# Substitutions in a nanobody against a colicin D immunity domain protein

An aspartate on one of the target's helices sat where two binder loops met, with CDR1 reaching its backbone and CDR2 its side chain. The target was a colicin D immunity protein domain-containing protein from Opitutus sp. ER46, possibly a single domain of it, and the binder was a nanobody. Every structure here came from a model, and every effect on binding was computed from those structures rather than measured.

Target sequence: MSRPLGILEEGKMKKIHKDCIKKYIELIGQYDSGDIDASAFEVLYIRKFKRESIDLPKDVFEELDRLFGDVDAYSPDDRDRVIGSIDEGALRMSAKRTLSALRLVCGIT

Starting nanobody: EVQLVESGGGLVQAGESLRLSCAASGSLDDFKRMGWYRQPPGKQREGVAAITALDRVKYAESVKGRFAISKANAKNTVYLQMNSLRPEDTAVYYCKVEIGGRNYWGQGTQVTVSS

Computed backbone of the complex, before any changes:
């Protein structure tokens, strides 16, 4: 008999999910702190998210997918604003929002 | 290193269609953005259409409904279908691919639309 999966209860998330989420926290945290720039962040984030093989809990996946959408829309080239791009200020706000959400899920302050 | 070669430009009459191709020398699997830009005579290069990493297509307002961007993954090629061409669409058209944190540009192909 199968059990429901993916419930985030009192920090008792599966180890595989917690370990996966912590790696996203590390990467996004490097960008948020300025340890890597936007160009490096977008390359690393796109690569990591596209290659993600872990079935993450729905709320976690939605946060990562929302950030992926903003990474996808980001361009340093102003000629791209007329075709729907966002600037780095918007990207940084989006990254900080996702970082806070992931830390809360993992019980990290 | 990625090299891009545009083709398919030419001289056409207003109302006609052209299809531009942009062939890449290497894999585009991890692209961030692929797009078409144009430089009208005496003006600066401007964005026309793009495909994002999520395969979302975006268009400048001036070309919506007339132009269509697409890609063929197996051929490492990006296309721009240009329908209902107007004299103001006259420009050198460039493709750009953003991949691996770098921007690569083609040499451009001339599109001239006569009335």
């Amino acid at each position: 008999m199968s059990r429901p999966l993916g419930i985030l209860e009192e920090g008792k998330m599966k180890k595989i999910h917690k370990d996966c989420i912590k790696k996203y926290i590390e990467l996004i945290g490097q960008y948020d702190s300025g340890d890597i720039d936007a160009s490096a962040f977008e390359v690393l984030y796109i690569r990591k998210f596209k290659r993600e093989s872990i079935d993450l809990p729905k709320d976690v996946f939605e946060e990562l997918d929302r950030l992926f959408g903003d990474v996808d829309a980001y361009s340093p080239d102003d000629r791209d604003r007329v075709i729907g791009s966002i600037d780095e200020g918007a990207l940084r706000m989006s990254a900080k929002r996702t970082l806070s959400a992931l830390r809360l899920v993992c019980g990290i302050t | 290193e990625v090299q891009l070669v545009e083709s398919g430009g030419g001289l056409v009459q207003a109302g006609e269609s052209l299809r531009l191709s942009c062939a890449a020398s290497g894999s585009l699997d991890d692209f961030k953005r692929m797009g078409w830009y144009r430089q009208p005579p005496g003006k600066q290069r401007e964005g026309v259409a793009a495909i994002t990493a999520l395969d979302r297509v975006k268009y400048a307002e001036s070309v919506k409904g007339r132009f269509a961007i697409s890609k063929a993954n197996a051929k490492n090629t990006v296309y721009l279908q240009m329908n209902s061409l107007r004299p103001e669409d006259t420009a050198v058209y460039y493709c750009k691919v953003e991949i691996g944190g770098r921007n690569y540009w083609g040499q451009g192909t001339q599109v001239t639309v006569s009335s």

Numbering runs sequentially along each chain, not by an antibody scheme. The aspartate was target Asp72, contacted by binder Lys32, Thr52, Ala53 and Leu54. Target Glu42, Asp77 and Asp80 added more negative charge to the site, while Ile46, Phe68 and Ile83 offered nonpolar surface. Each trial altered the incumbent, the best design up to that point.

## Trial 1: M34L

M34L in CDR1 was predicted to bind better and became the incumbent. Neither methionine nor leucine kept a consistent contact with the target, and nearby binder Lys32 actually lost its packing against target Val71 and Asp72. The contacts did not explain the gain. Position 34 usually faces a nanobody's core, so an effect on loop support was possible.

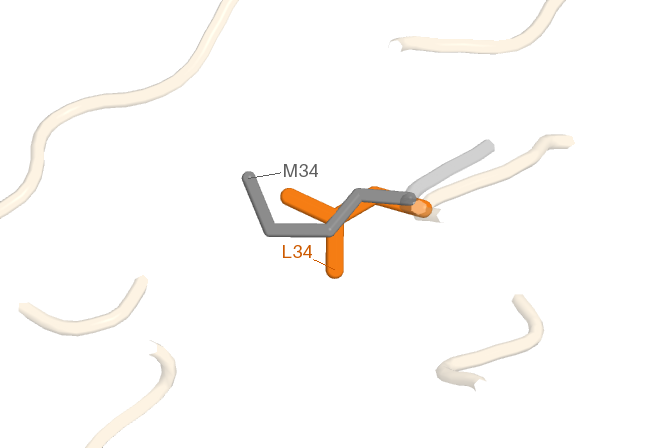
M34L has no target residue close enough to draw; close-ups show old side chains in gray, new ones in orange and target residues in blue. Each close-up shows one of several predicted models, with close polar atoms joined by dashes; the discussion ignores those that don't recur across predictions.

## Trial 2: T52R, E98R, N103D

The predicted effect of T52R in CDR2 with E98R and N103D in CDR3 was positive, and all three were carried forward.

Binder Thr52 had hydrogen-bonded to target Asp72. Arginine formed a salt bridge there and reached on to target Ala73 and the Gly84 backbone. Binder Glu98 had faced the like charge of target Glu42, whereas Arg98 paired with it, hydrogen-bonded to Ser39 and lay against Pro76. Binder Asp103 brought a negative charge near target Asp77, where asparagine had made no lasting contact. Turning repulsion into attraction at 98 plausibly helped, but no substitution could be credited separately.

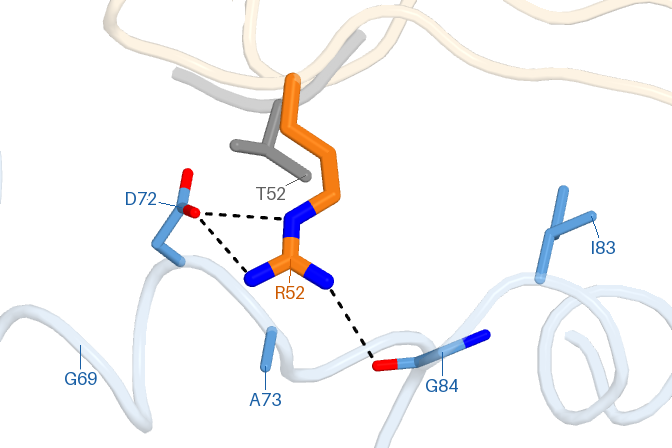
T52R is shown with target Gly69, Asp72, Ala73, Ile83 and Gly84.

## Trial 3: R98L, D103R

With R98L and D103R in CDR3, the nanobody was predicted to bind far worse, and the incumbent stayed. The variant could not be placed reliably on the target, so its contacts were unknown. Leucine could supply neither of binder Arg98's polar links to target Ser39 and Glu42. Removing the acid near target Asp77 looked sensible electrostatically, but did not rescue the pair.

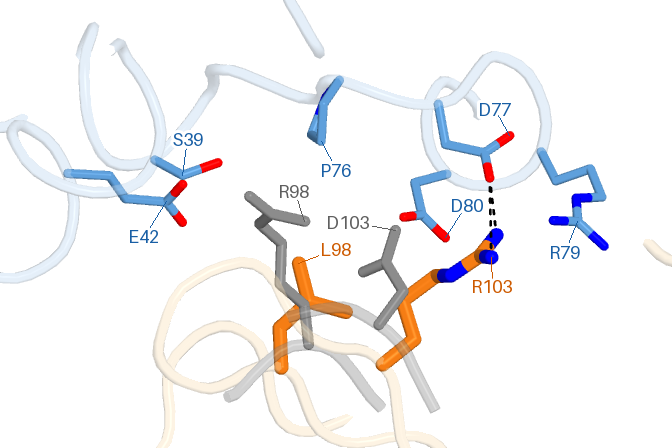
R98L and D103R are shown with target Ser39, Glu42, Pro76, Asp77, Arg79 and Asp80.

## Trial 4: R33Y, K96N

R33Y in CDR1 and K96N in CDR3 had a strongly negative predicted effect and were dropped. Again no dependable binding orientation emerged. In the incumbent, binder Arg33 bonded to the target backbone at Ala73 and Tyr74 and paired with Asp80, while binder Lys96 bridged target Asp77 and Asp80. Removing both positive charges probably left this acidic stretch poorly matched.

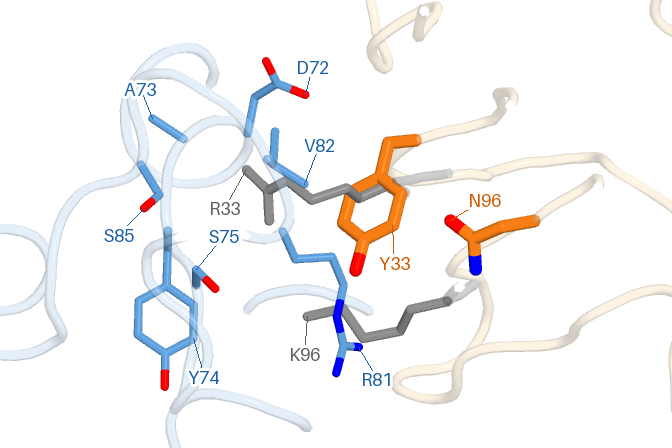
R33Y and K96N are shown with target Asp72, Ala73, Tyr74, Ser75, Arg81, Val82 and Ser85.

## Trial 5: A50V, K96Y, G100F

Predicted binding was much worse for A50V in CDR2 with K96Y and G100F in CDR3, so none was kept. Binder Val50 pressed against target Ile83, which alanine had only grazed, and binder Phe100 merely brushed target Val43 and Arg47. Binder Tyr96 made no lasting contact in place of lysine's salt bridges to target Asp77 and Asp80. That loss was the likeliest cause, though it was not isolated.

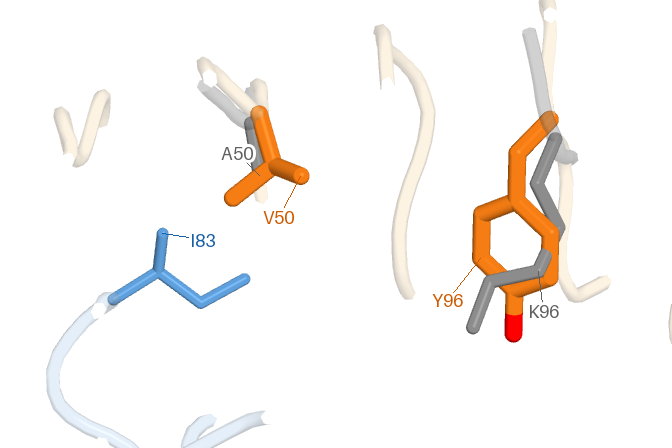
K96Y and A50V are shown with target Ile83, the old binder laid onto the new pose.

## Trial 6: R52K, G101S

Combining R52K in CDR2 with G101S in CDR3 gave a design predicted to bind far worse, which was set aside. Binder Lys52 rested against target Asp72 without arginine's salt bridge or its reach to Ala73 and Gly84. Binder Ser101 skimmed target Ser39, while glycine had also skimmed Glu42 and Val43. Binder Arg98 lost its hydrogen bond to target Ser39 as well, so either substitution could have contributed.

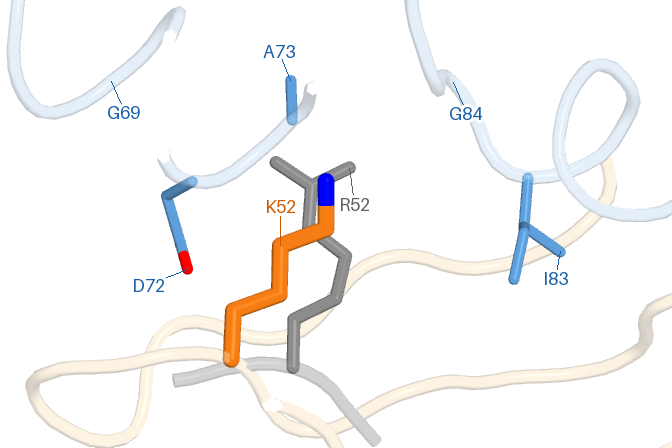
R52K is shown with target Gly69, Asp72, Ala73, Ile83 and Gly84.

## Trial 7: R52F, G100M, G101D

The predicted effect of R52F, G100M and G101D was strongly negative, and the incumbent remained. Binder Phe52 kept contact with target Ala73 but had no polar group for Asp72 or the Gly84 backbone. In CDR3, Met100 and Asp101 settled against target Val43, which the glycines had scarcely reached. Binder Asp101 also hydrogen-bonded to target Ser39, while binder Arg98 lost that bond. The added packing apparently could not offset the polar losses.

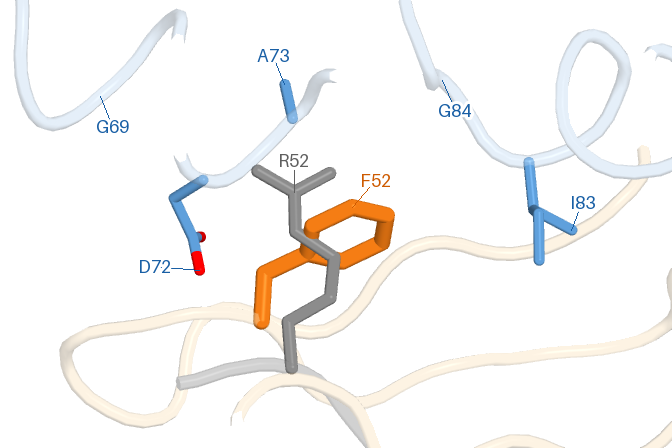
R52F is shown with target Gly69, Asp72, Ala73, Ile83 and Gly84.

## Trial 8: D29E

D29E in CDR1 left predicted binding essentially unchanged and was not adopted. Neither acid engaged the target consistently, so lengthening the side chain while keeping its charge had little to act on.

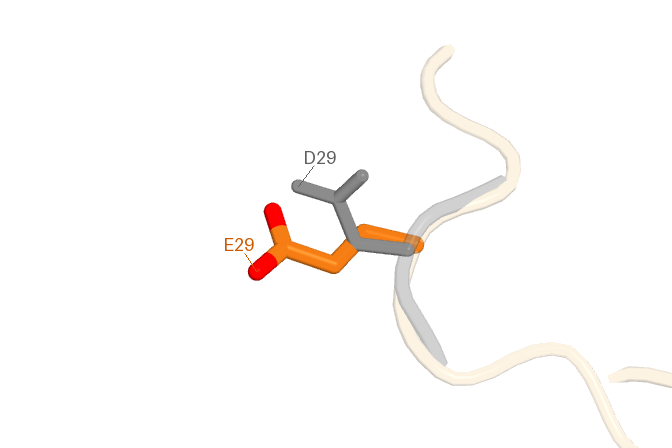
D29E is shown with no target residue near enough to draw.

## Trial 9: R52K

R52K alone was predicted to bind far worse and was discarded. This time binder Lys52 did form the salt bridge to target Asp72, but it again missed Ala73 and the Gly84 backbone. Binder framework Gly47 gained a backbone hydrogen bond with target Arg79. Positive charge was evidently not enough at 52. Lysine's single amino group may have fitted this spot less well than arginine's flat guanidinium, which can bond in several directions.

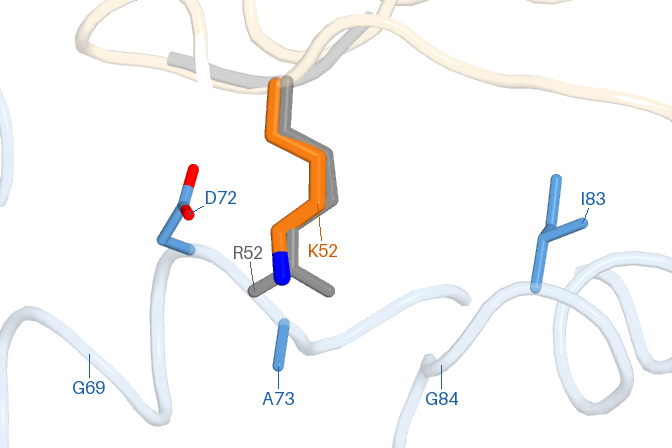
The lone R52K substitution is shown with target Gly69, Asp72, Ala73, Ile83 and Gly84.

## Trial 10: L54I

For L54I in CDR2 the predicted effect was negative, so leucine stayed. Isoleucine sat more closely against target Phe68 than leucine had, and binder Tyr37 and Arg33 gained packing with target Ile83 and Asp80, respectively. However, binder Arg33 lost its hydrogen bond to the target Tyr74 backbone. Branching nearer the main chain may have shifted the loops, but the contacts gave no clear explanation.

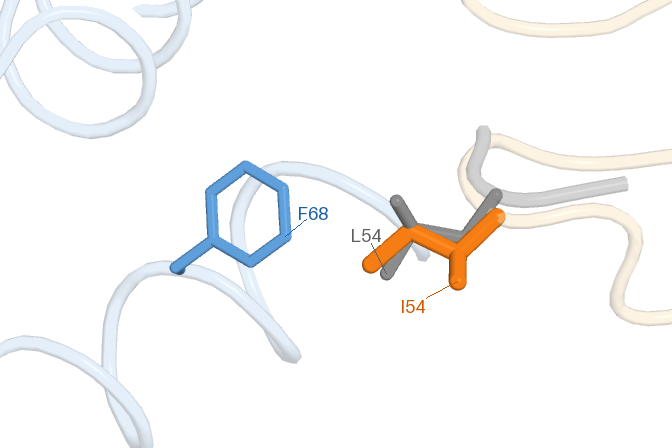
L54I is shown with target Phe68.

## Trial 11: K32R, R33F

A nanobody carrying K32R and R33F in CDR1 was predicted to bind worse and did not replace the incumbent. Binder Arg32 largely reproduced lysine's contacts, including the salt bridge to target Glu42, although a backbone bond moved from target Val71 to Asp72. Binder Phe33 lay against target Asp80 and Ile83, giving up arginine's salt bridge and backbone bonds. Binder Arg52 and Arg98 also lost their links to target Asp72 and Ser39, respectively. The ring at 33 seemed the more disruptive change, though this was an inference.

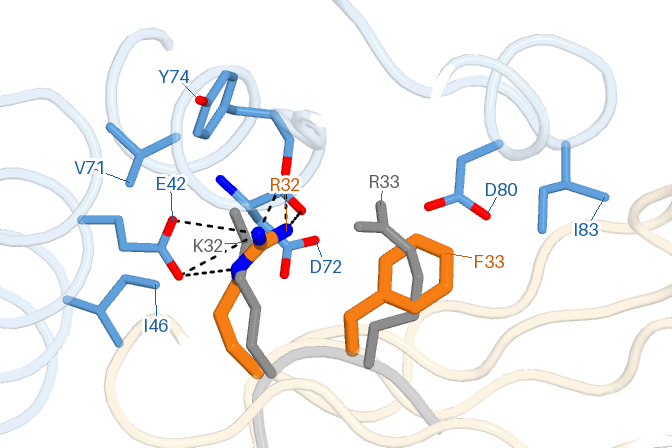
K32R and R33F are shown with target Glu42, Ile46, Val71, Asp72, Tyr74, Asp80 and Ile83.

## Trial 12: I99L, R102K

I99L and R102K in CDR3 had a positive predicted effect, and the pair became part of the incumbent. Neither position held a contact with the target before or after. The visible gain lay elsewhere, as binder framework Tyr37 came to rest against target Ile83. These conservative changes may have adjusted the loop's shape, but the contacts did not establish how they helped or which mattered.

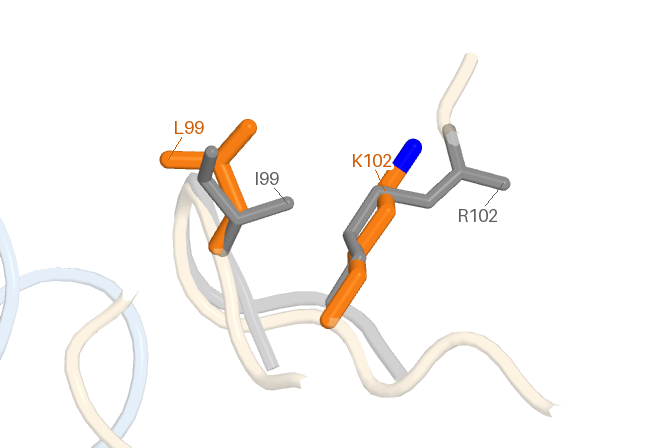
I99L and R102K are shown with no target residue within drawing range.

## Trial 13: R98I

R98I in CDR3 was predicted to bind much worse and was not retained. Binder Arg98 had hydrogen-bonded to target Ser39, paired with Glu42 and lain along Glu42 and Pro76. Isoleucine only grazed Glu42. With no accompanying substitution, the result suggested that a short nonpolar side chain could not serve this polar patch.

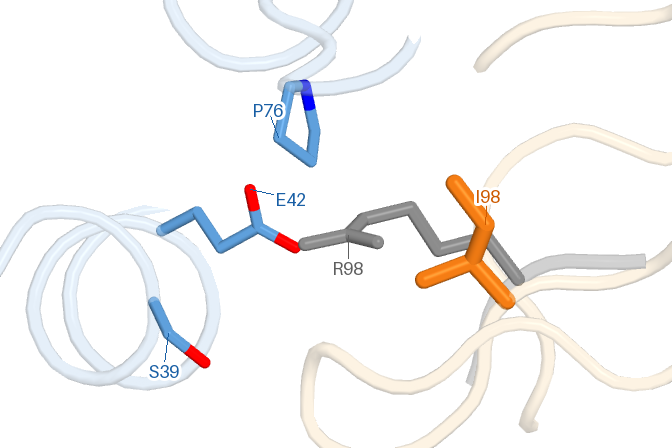
R98I is shown with target Ser39, Glu42 and Pro76.

## Trial 14: R33V, K58G, R98K

Together, R33V, K58G and R98K had a large negative predicted effect, leaving the incumbent in place. Binder Arg33, which in this incumbent bonded to the target backbone at Asp72 and Ala73, gave way to a valine with no lasting contact. Gly58 in CDR2 lost most of lysine's contact with target Ile83. Binder Lys98 kept only the salt bridge to target Glu42. All three loops lost something, so the cost could not be apportioned.

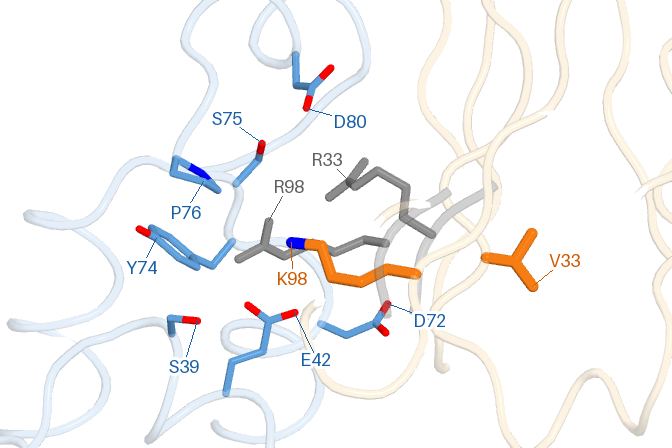
R33V and R98K are shown with target Ser39, Glu42, Asp72, Tyr74, Ser75, Pro76 and Asp80.

## Trial 15: R33N

Predicted binding worsened with R33N in CDR1, and arginine was kept. Asparagine lightly touched target Asp72, Tyr74 and Ser75 but did not reproduce the backbone hydrogen bonds. Binder Arg52 also lost its salt bridge to target Asp72, and binder Lys32 its packing against target Ile46. Polarity alone seemed insufficient at 33, where arginine's length and charge may also have steadied neighboring contacts.

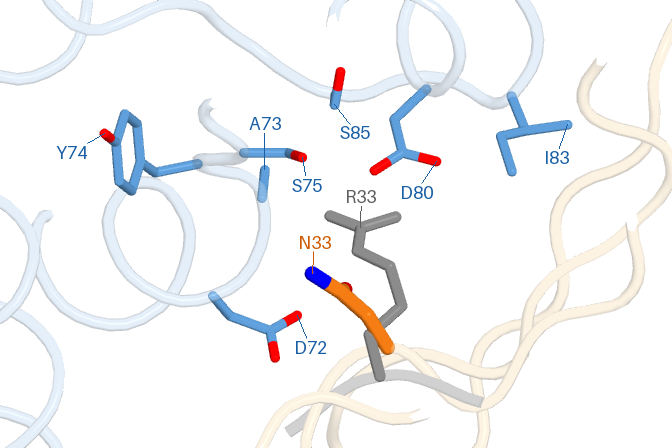
R33N is shown with target Asp72, Ala73, Tyr74, Ser75, Asp80, Ile83 and Ser85.

## Trial 16: A53S, K96Y

The pairing of A53S in CDR2 with K96Y in CDR3 was predicted to bind far worse and was dropped. Binder Ser53 kept alanine's contact with target Phe68 and its backbone bond to Asp72, and added a side-chain hydrogen bond to Asp72. Binder Tyr96 again forfeited the salt bridges to target Asp77 and Asp80, and binder Arg33 lost its backbone bonds. The resemblance to trial 5 pointed to the loss of Lys96, without proving it.

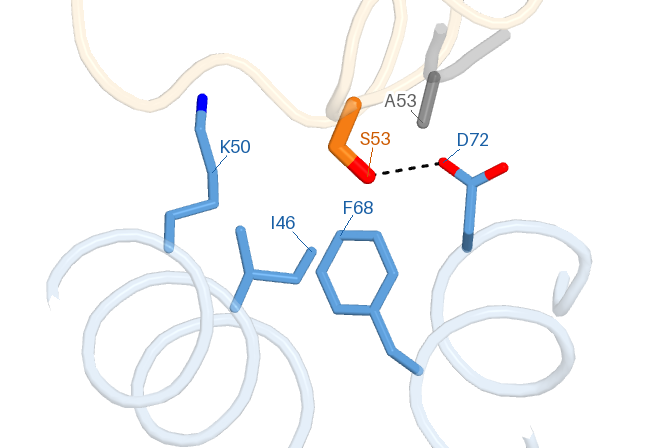
A53S is shown with target Ile46, Lys50, Phe68 and Asp72.

## Trial 17: R98K

On its own, R98K had a strongly negative predicted effect, so the incumbent stood. Lysine preserved the salt bridge to target Glu42 but lost the Ser39 hydrogen bond and the packing against Glu42 and Pro76. Binder Arg52's salt bridge to target Asp72 also disappeared. Since both lysine and isoleucine fared poorly, position 98 appeared to need arginine's combination of charge, reach and hydrogen bonding.

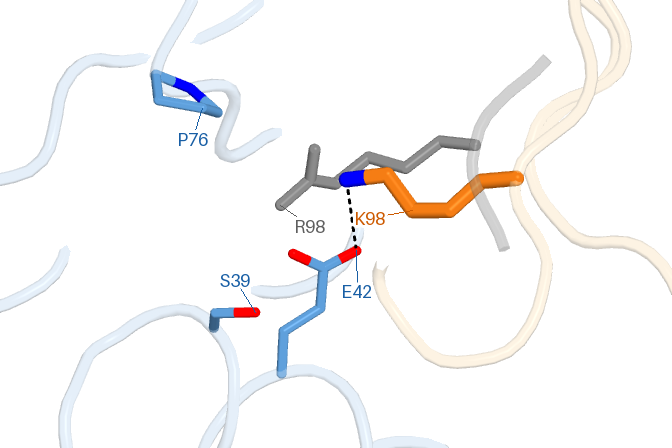
R98K is shown with target Ser39, Glu42 and Pro76.

## Trial 18: R52T, K102R

Restoring two starting residues through R52T and K102R made no appreciable difference to predicted binding, and the incumbent was retained. Binder Thr52 hydrogen-bonded to and nestled against target Asp72, giving up arginine's salt bridge and its contacts with Ala73 and Gly84. Binder Leu54 regained its backbone bond to target Asp72 and its packing against Phe68. Position 102 stayed out of contact.

Arginine was therefore not indispensable at 52, at least alongside K102R, and the missing Ala73 and Gly84 contacts could not alone explain lysine's result. Compact threonine may have allowed CDR2 another way to fit.

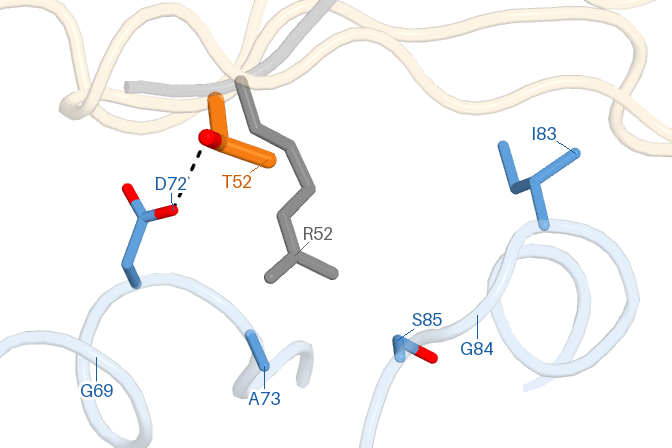
R52T is shown with target Gly69, Asp72, Ala73, Ile83, Gly84 and Ser85.

## The best design

The incumbent from trial 12 was best overall, carrying M34L, T52R, E98R, I99L, R102K and N103D. It was predicted to bind far better than the starting nanobody, and its interface was modelled with confidence.

Final nanobody: EVQLVESGGGLVQAGESLRLSCAASGSLDDFKRLGWYRQPPGKQREGVAAIRALDRVKYAESVKGRFAISKANAKNTVYLQMNSLRPEDTAVYYCKVRLGGKDYWGQGTQVTVSS

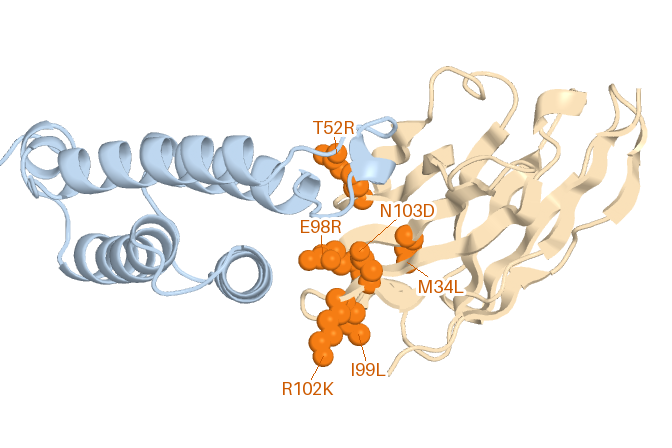
The final complex shows the target in pale blue and the binder in pale orange, with side chains that differ from the start as orange spheres.

## What this target wants from a binder

The predictions favored positive side chains that met the target's acids and also bonded to the groups around them. Binder position 98 was best served by arginine, spanning target Ser39, Glu42 and Pro76. Position 33 favored arginine for reaching the target backbone around Ala73. Binder Lys96 paired with target Asp77 and Asp80, and every design lacking it fared far worse, although it was never changed alone. Binder Lys32 tied target Glu42 and Ile46 to the backbone at Val71 and Tyr74.

At binder position 52, the predictions accepted arginine or threonine facing target Asp72. Around these polar contacts, binder Ala53 met target Phe68, binder Tyr37 and Lys58 met target Ile83, and binder Trp105 met target Arg79. Leucine was preferred to isoleucine at binder position 54, and conservative changes away from the interface, at 34 and jointly at 99 and 102, also helped.

The predictions argued against treating lysine as equivalent to arginine at 52 or 98, against shortening Arg33, and against trading the interface's charged residues for aromatic or aliphatic ones, even where that added packing.